The target is paired amphipathic helix protein Sin3-like 1 isoform X6 from Corylus avellana, possibly just one domain of it.

Target sequence: MVITIHISPSLLREVSDFVKLVREYNNGALYDPFNQIIQDYDQQRIDYYEASSRVGELFNGHIQLVELYNGLNKEFIINYYHAKLWDRFAINDNQRYLNFFEILRGYRSGQKSMKKMVEELAILFTGHMDLFLGFCEFLPRDFDFGE

Starting binder: MSSFSFFILNIPIRARELAKILIKKLKEKGEDKKAKELEEIGEKFEKDKDYYPYFLEVLADYMKENPSIDKTIKI

Folding the sequences together gives this model.
Amino acid sequence: MVITIHISPSLLREVSDFVKLVREYNNGALYDPFNQIIQDYDQQRIDYYEASSRVGELFNGHIQLVELYNGLNKEFIINYYHAKLWDRFAINDNQRYLNFFEILRGYRSGQKSMKKMVEELAILFTGHMDLFLGFCEFLPRDFDFGE
Amino acid sequence: MSSFSFFILNIPIRARELAKILIKKLKEKGEDKKAKELEEIGEKFEKDKDYYPYFLEVLADYMKENPSIDKTIKI
């Protein structure tokens, strides 16, 4: 299965600006380790989770880098999640694809609570729990799933 | 955190793939000089990561000039 990722000129420039900041930060001390993590991941010497852990350790205590990095990852993850949703449902189960956005619209309009939205998405994604769990990564960390 | 938290780590891989697509497109349009320049910048990026921001900026510029590519990179 092919996953479509949308890369825009604006995203590339944001990443370029971030990389320049890493290069200059702390008198350049972070740049070689940062690029080594990327290269190890690219060459499959470490997996995604190990690479993420190493970046987290490298940037620990450097709050400006952490905030920018998380912001870029959130933007990229939103595009990735939508591509997964499209791939799974848009052609073969278009009504479920459309229902996802109707549920989000009800929450954004104030017609339903965040808890109600999450309950409806859990039902919508029956048999596709990777999509439900993927959506849950956008929820506040203190969200109460409760029974 | 989630499996999506550090997804930006894939940008160097996807930028390399995007460059290959753009080089092919530029050659098809007869813009062989631009295609050669992009090839050379990509080679510099592979040898010296100080070229990483420059490589991304040139890609961004060439994507703006070729809007049909702006929308998709397949993985």

Every structure and every effect on binding described here comes from computation rather than experiment.

## Design 1: P53E+L56Y

Both replacements sit in the binder's third helix. P53 rests against target V19 and K20 and makes a backbone hydrogen bond to S16, while L56 touches target V15 and S16.

Predicted binding is much weaker, and the model cannot place the binder reliably. A new charge and a bulky ring may fit poorly against the target helix, though either could be responsible. The starting binder remains the current lead.

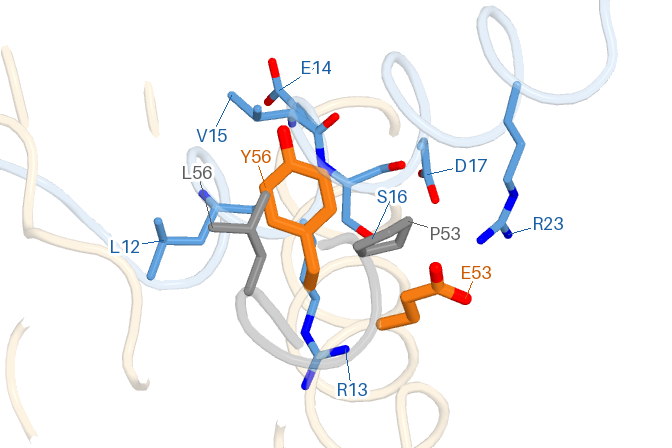
P53E+L56Y laid onto the earlier pose near target V15, S16 and D17, with old side chains gray, new ones orange and target residues blue. In every panel, a dashed line is a polar contact in that particular model; only those that persist from model to model count as bonds in the text.

## Design 2: I8L

In the binder's first helix, I8 nestles against target Y69, L72 and N73, with a backbone hydrogen bond to N73.

Predicted binding is about the same, so the current lead stays. Leucine loses the hydrogen bond but keeps those neighbors and adds target V15 and F76. This largely hydrophobic patch seems to accept either shape.

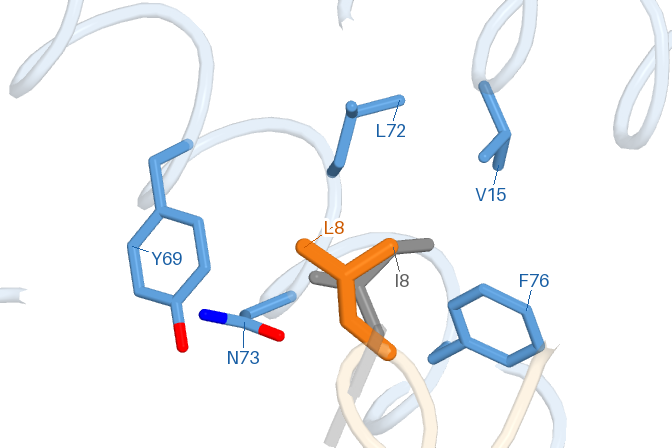
I8L among target V15, Y69, L72, N73 and F76.

## Design 3: I13R+A60D

Binder I13, in the first helix, touches target D42. A60, in the third, lies against target P9, L12 and R13.

The pair weakens predicted binding. The new arginine only grazes D42, while the aspartate keeps alanine's neighbors and forms a salt bridge with target R13. Stripping water from a charge beside P9 and L12 may cost more than the bridge returns, but neither replacement is tested alone.

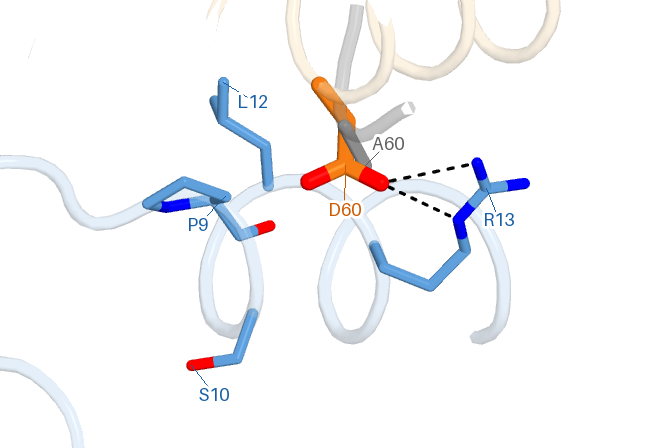
A60D beside target P9, S10, L12 and R13.

## Design 4: R16Y+D50R

R16, in the binder's first helix, forms a salt bridge with target D42. D50, in the third, makes a backbone hydrogen bond to target R23.

Predicted binding comes out weaker. The tyrosine finds no lasting partner, and R50 contacts target Y31. Binder K49 takes up a salt bridge with D42, which may be an incomplete substitute for the original.

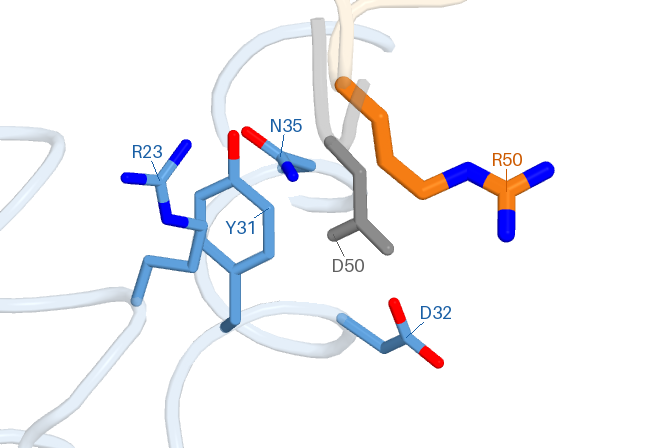
D50R with target R23, Y31, D32 and N35.

## Design 5: L56T+I75L

Binder L56 meets target V15 and S16. I75, at the end of the binder's strand, pairs its backbone with target I3 and touches I5.

Predicted binding is far weaker, with no trustworthy arrangement from which to read contacts. Threonine offers less hydrophobic surface than leucine, and leucine favors strands less than isoleucine, so both replacements could contribute.

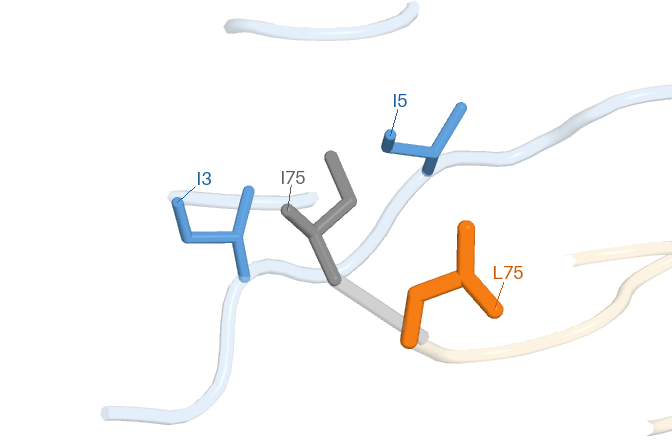
I75L next to target I3 and I5.

## Design 6: F7L

The binder's first-helix F7 leans on target F76 and Y80 and makes a backbone hydrogen bond to N73.

Predicted binding hardly changes, and the replacement is not kept. Leucine gives up Y80 and the hydrogen bond while touching target L11, V15 and F76, apparently an even trade.

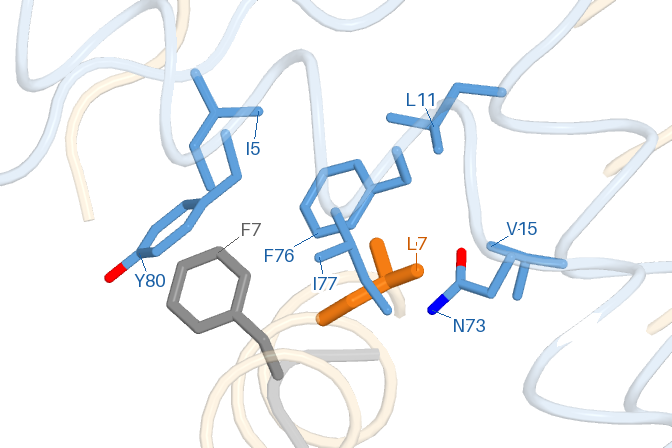
F7L among target L11, V15, N73, F76 and Y80.

## Design 7: I11N+I73Q

I11, in the binder's first helix, contacts target V15. I73, in its strand, pairs with the backbone of target I5 and touches I7.

The result is much weaker predicted binding, and the binder's placement becomes uncertain. Both replacements put polar amides against hydrophobic partners, a likely problem, although their effects cannot be separated.

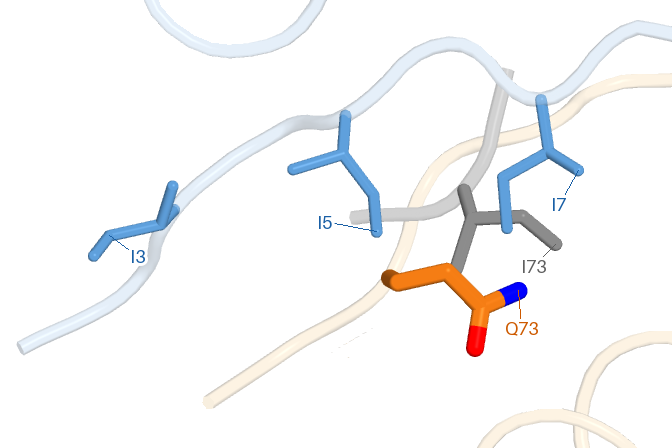
I73Q alongside target I3, I5 and I7.

## Design 8: I11A

This time binder I11, the neighbor of target V15, is replaced alone.

Predicted binding is weaker. Alanine makes no consistent contact, and binder I8 loses its backbone hydrogen bond to target N73. Position 11 probably needs enough hydrophobic side chain to reach V15.

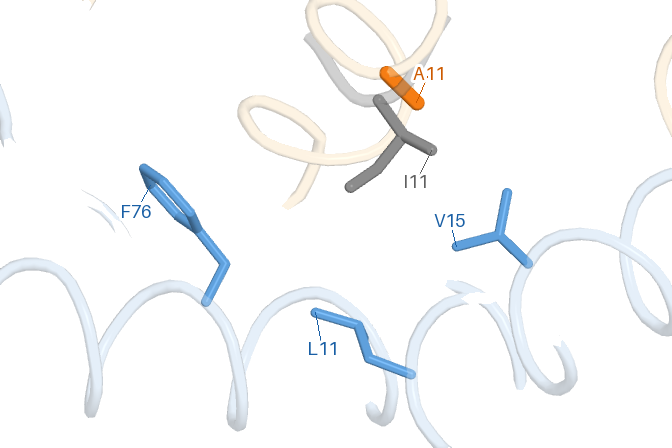
I11A near target L11, V15 and F76.

## Design 9: P53A+K71V

Binder P53 contacts target S16, V19 and K20, while K71, in the strand, only brushes target I5 and H6.

Predicted binding stays level, leaving the current lead in place. Alanine preserves proline's contacts, and V71 pairs its backbone with target I7. Elsewhere, binder N10 loses target Y41 and P12 loses target I38, so gains and losses may cancel.

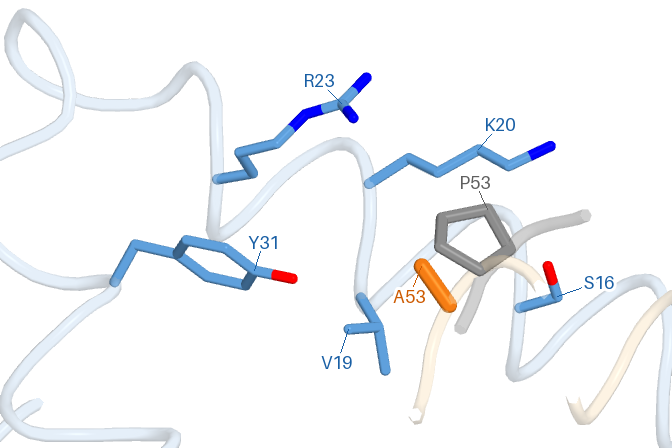
P53A with target S16, V19, K20 and R23.

## Design 10: Y52L+K71M

Y52, in the binder's third helix, touches target V19. K71 again starts with only glancing contact to target I5 and H6.

Predicted binding is stronger, and this design becomes the current lead. L52 still meets V19, while M71 both pairs with the backbone of target I7 and lies against it. Methionine plausibly suits this isoleucine-rich target strand better than charged lysine does, but the gain belongs to the pair.

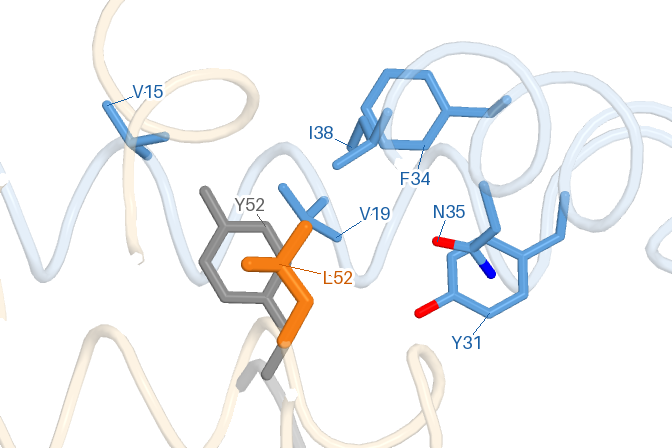
Y52L among target V15, V19, Y31, F34 and I38.

## Design 11: P53Y

In the new current lead, binder P53 still sits against target V19 and K20, with its backbone hydrogen bond to S16.

Tyrosine makes predicted binding much weaker. It retains those contacts and also presses against target S16 and R23, but binder E57 loses its hydrogen bond to S16. The ring probably disturbs the fit between the helices, consistent with small alanine being tolerated in design 9.

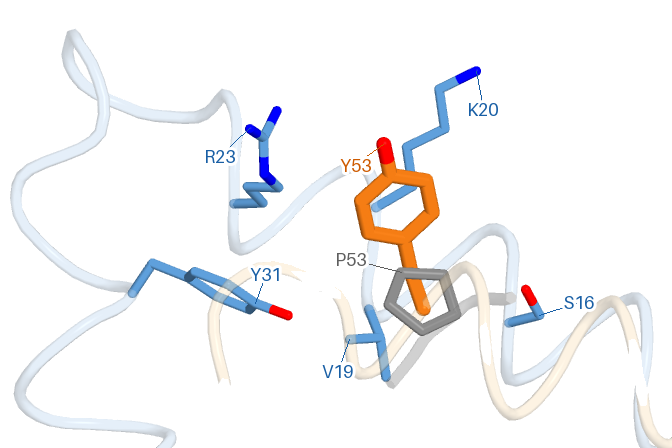
P53Y beside target S16, V19, K20 and R23.

## Design 12: R14I

R14, in the binder's first helix, touches target Y41 in the current lead.

Predicted binding strengthens, and R14I joins Y52L+K71M in the current lead. The binder shifts, with I14 settling against target I5 and I7, and binder S3 and S5 gaining backbone hydrogen bonds to target Y48. Isoleucine likely matches the hydrophobic face of the target strand better than arginine, though the shift may contribute too.

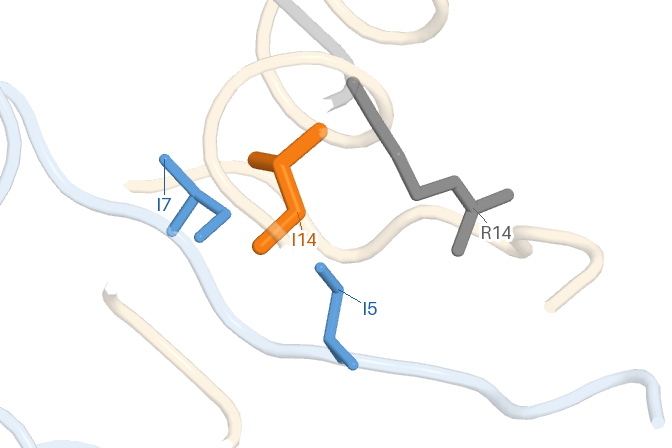
R14I with target I5 and I7, the old binder laid onto the new pose.

## Design 13: A60M

The small side chain of binder A60 is tucked against target P9, L12 and R13.

Predicted binding is far weaker. Methionine keeps L12 and R13 but exchanges P9 for target S16, and the distant binder S3 and S5 lose their hydrogen bonds to target Y48. The longer side chain may lack room and push the binder out of position.

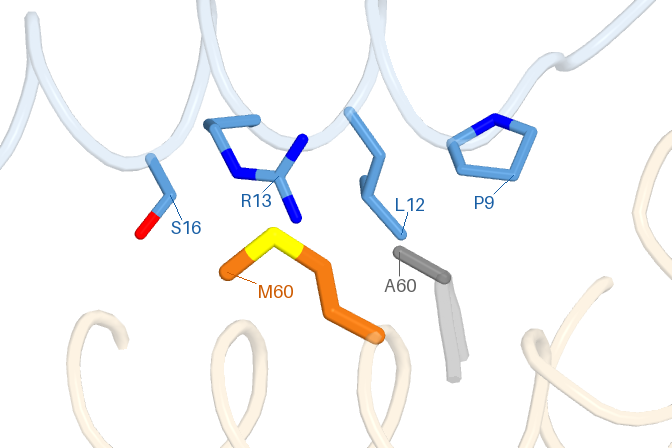
A60M among target P9, L12, R13 and S16.

## Design 14: N66I

N66, in the loop before the binder's strand, just skims target P9.

Predicted binding is essentially unchanged, and the current lead holds. Isoleucine has no stable contact with the target, suggesting that this position adds little to the interface.

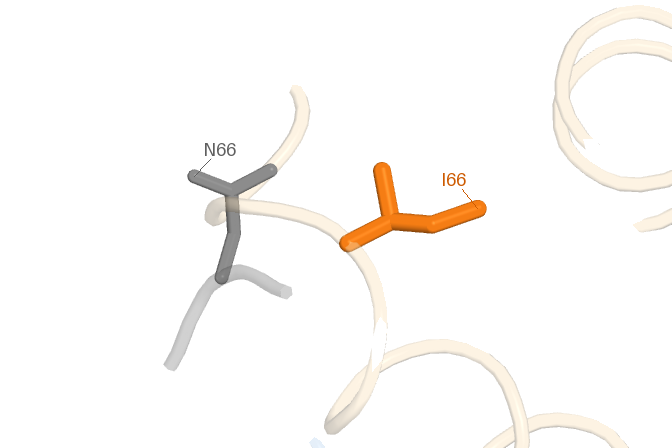
N66I with the old binder laid onto the new pose and no target residue close enough to draw.

## Design 15: P67H

The next residue in the binder's loop, P67, lightly touches target S8 and P9.

There is no clear change in predicted binding, so proline stays. Histidine only grazes P9 and probably lies too far toward the edge to matter.

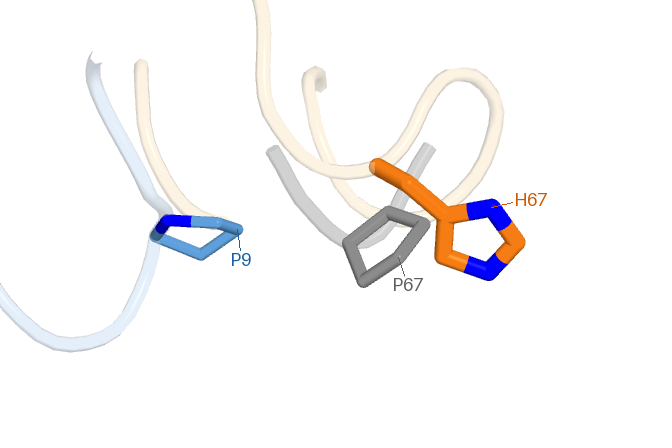
P67H near target P9.

## Design 16: I11L+E57N

Binder I11 touches target V15. E57, in the third helix, hydrogen bonds to target S16 and forms a salt bridge with K20, although the target's similarly charged D17 is close.

Together the replacements give much weaker predicted binding. Leucine still reaches V15, and N57 hydrogen bonds to target R13 and S16, but the salt bridge is gone. That loss is a plausible cause, though the altered shape at position 11 could also matter.

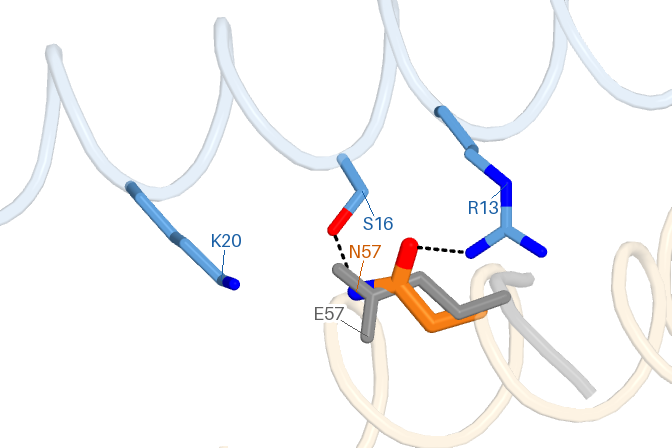
E57N with target R13, S16 and K20.

## Design 17: N10L

N10, in the binder's first helix, lies against target Y41 and hydrogen bonds to it.

Predicted binding weakens. Leucine still touches Y41, but its side chain cannot hydrogen bond, and binder S5 loses its contacts with target S52. Design 10 improved despite losing the Y41 bond, so the cost here may also reflect the disturbance around S5.

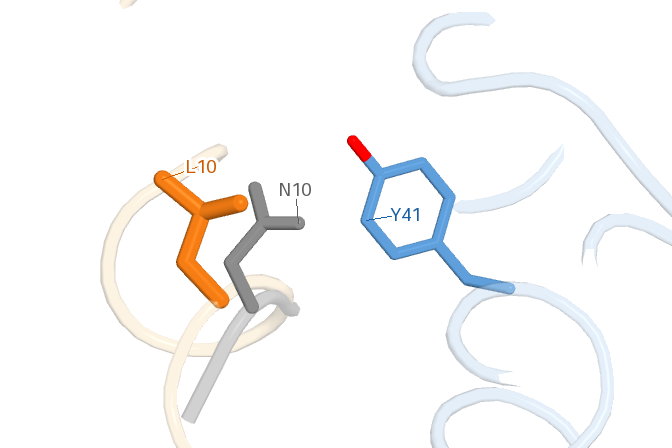
N10L beside target Y41.

## Design 18: F7L+L56F

Binder F7 now contacts target L11, V15, N73 and F76, with a backbone hydrogen bond to N73. Binder L56 meets target V15 and S16.

Predicted binding is much weaker. L7 retains only L11, while F56 touches target L12 and V15. Since F7L alone was neutral earlier, crowding at position 56 is the likelier cause, but that comparison used a different lead in which F7 had other contacts.

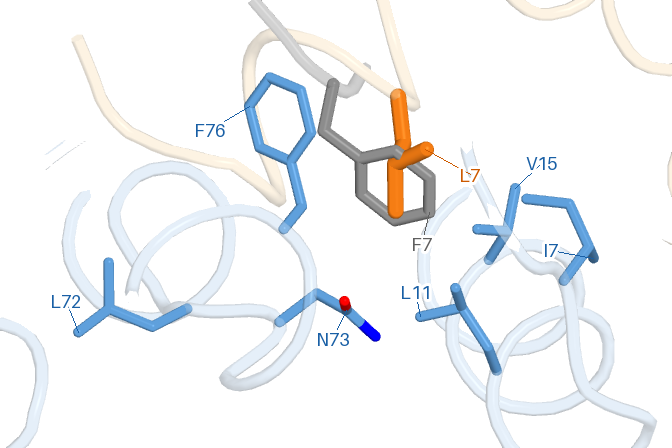
F7L among target L11, V15, L72, N73 and F76.

## Design 19: A60Y+I69W

Binder A60 faces target P9, L12 and R13, and I69, in the binder's strand, pairs its backbone with target I7.

This combination has weaker predicted binding. Y60 keeps the same neighbors, but W69 loses the pairing and finds no lasting contact. Crowding at 60, a loosened strand or both could explain the result.

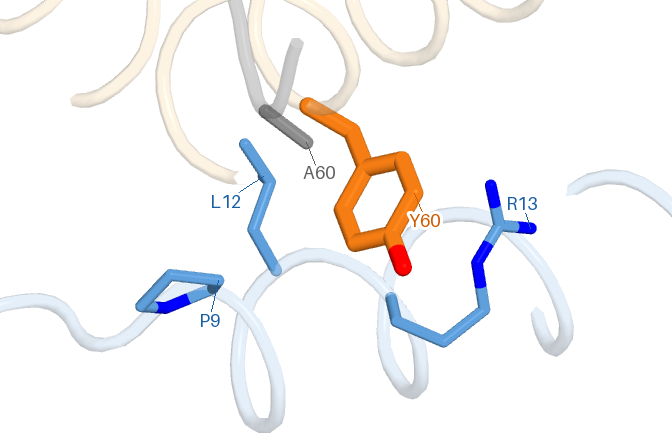
A60Y with target P9, L12 and R13.

## The final binder

The best overall is design 12, which carries R14I+Y52L+K71M and has much stronger predicted binding than the starting binder.

Final sequence: MSSFSFFILNIPIIARELAKILIKKLKEKGEDKKAKELEEIGEKFEKDKDYLPYFLEVLADYMKENPSIDMTIKI

Its interface is modelled with confidence. The first and third helices lie against the target's helices, while binder I69, M71, I73 and I75 pair their backbones with target I7, I5, I3 and M1, respectively.

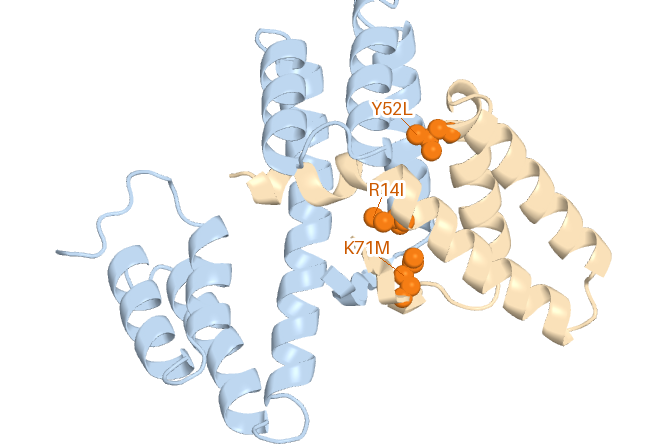
The whole final complex, with the target pale blue, the binder pale orange and the side chains of R14I+Y52L+K71M as orange spheres.

## What this target wants

The predictions favor a largely hydrophobic first helix. Binder F6, F7, I8, L9 and I11 cover a surface that includes target V15, Y41, Y48, Y69 and F76. Leucine is tolerated at 7 or 8 in the starting binder, whereas alanine seems too short at 11. Polar side chains have a place too, with asparagine preferred to leucine at 10 and binder R16 forming a salt bridge with target D42.

Along the target's strand, the models favor backbone pairing supported by hydrophobic side chains. Isoleucine at binder position 14 is the clearest case, while methionine at 71 is favored in combination with leucine at 52. The isoleucines at 69, 73 and 75 look worth keeping, though each was replaced only as part of a pair.

On the binder's third helix, the predictions favor small residues at 53 and 60 and leucine at 56, with acidic E57 and D61 facing target K20 and R13. Bulk at 53 and 60 is the clearest thing to avoid, and every design that alters 56 has much weaker predicted binding. Loop positions 66 and 67 appear to offer more freedom.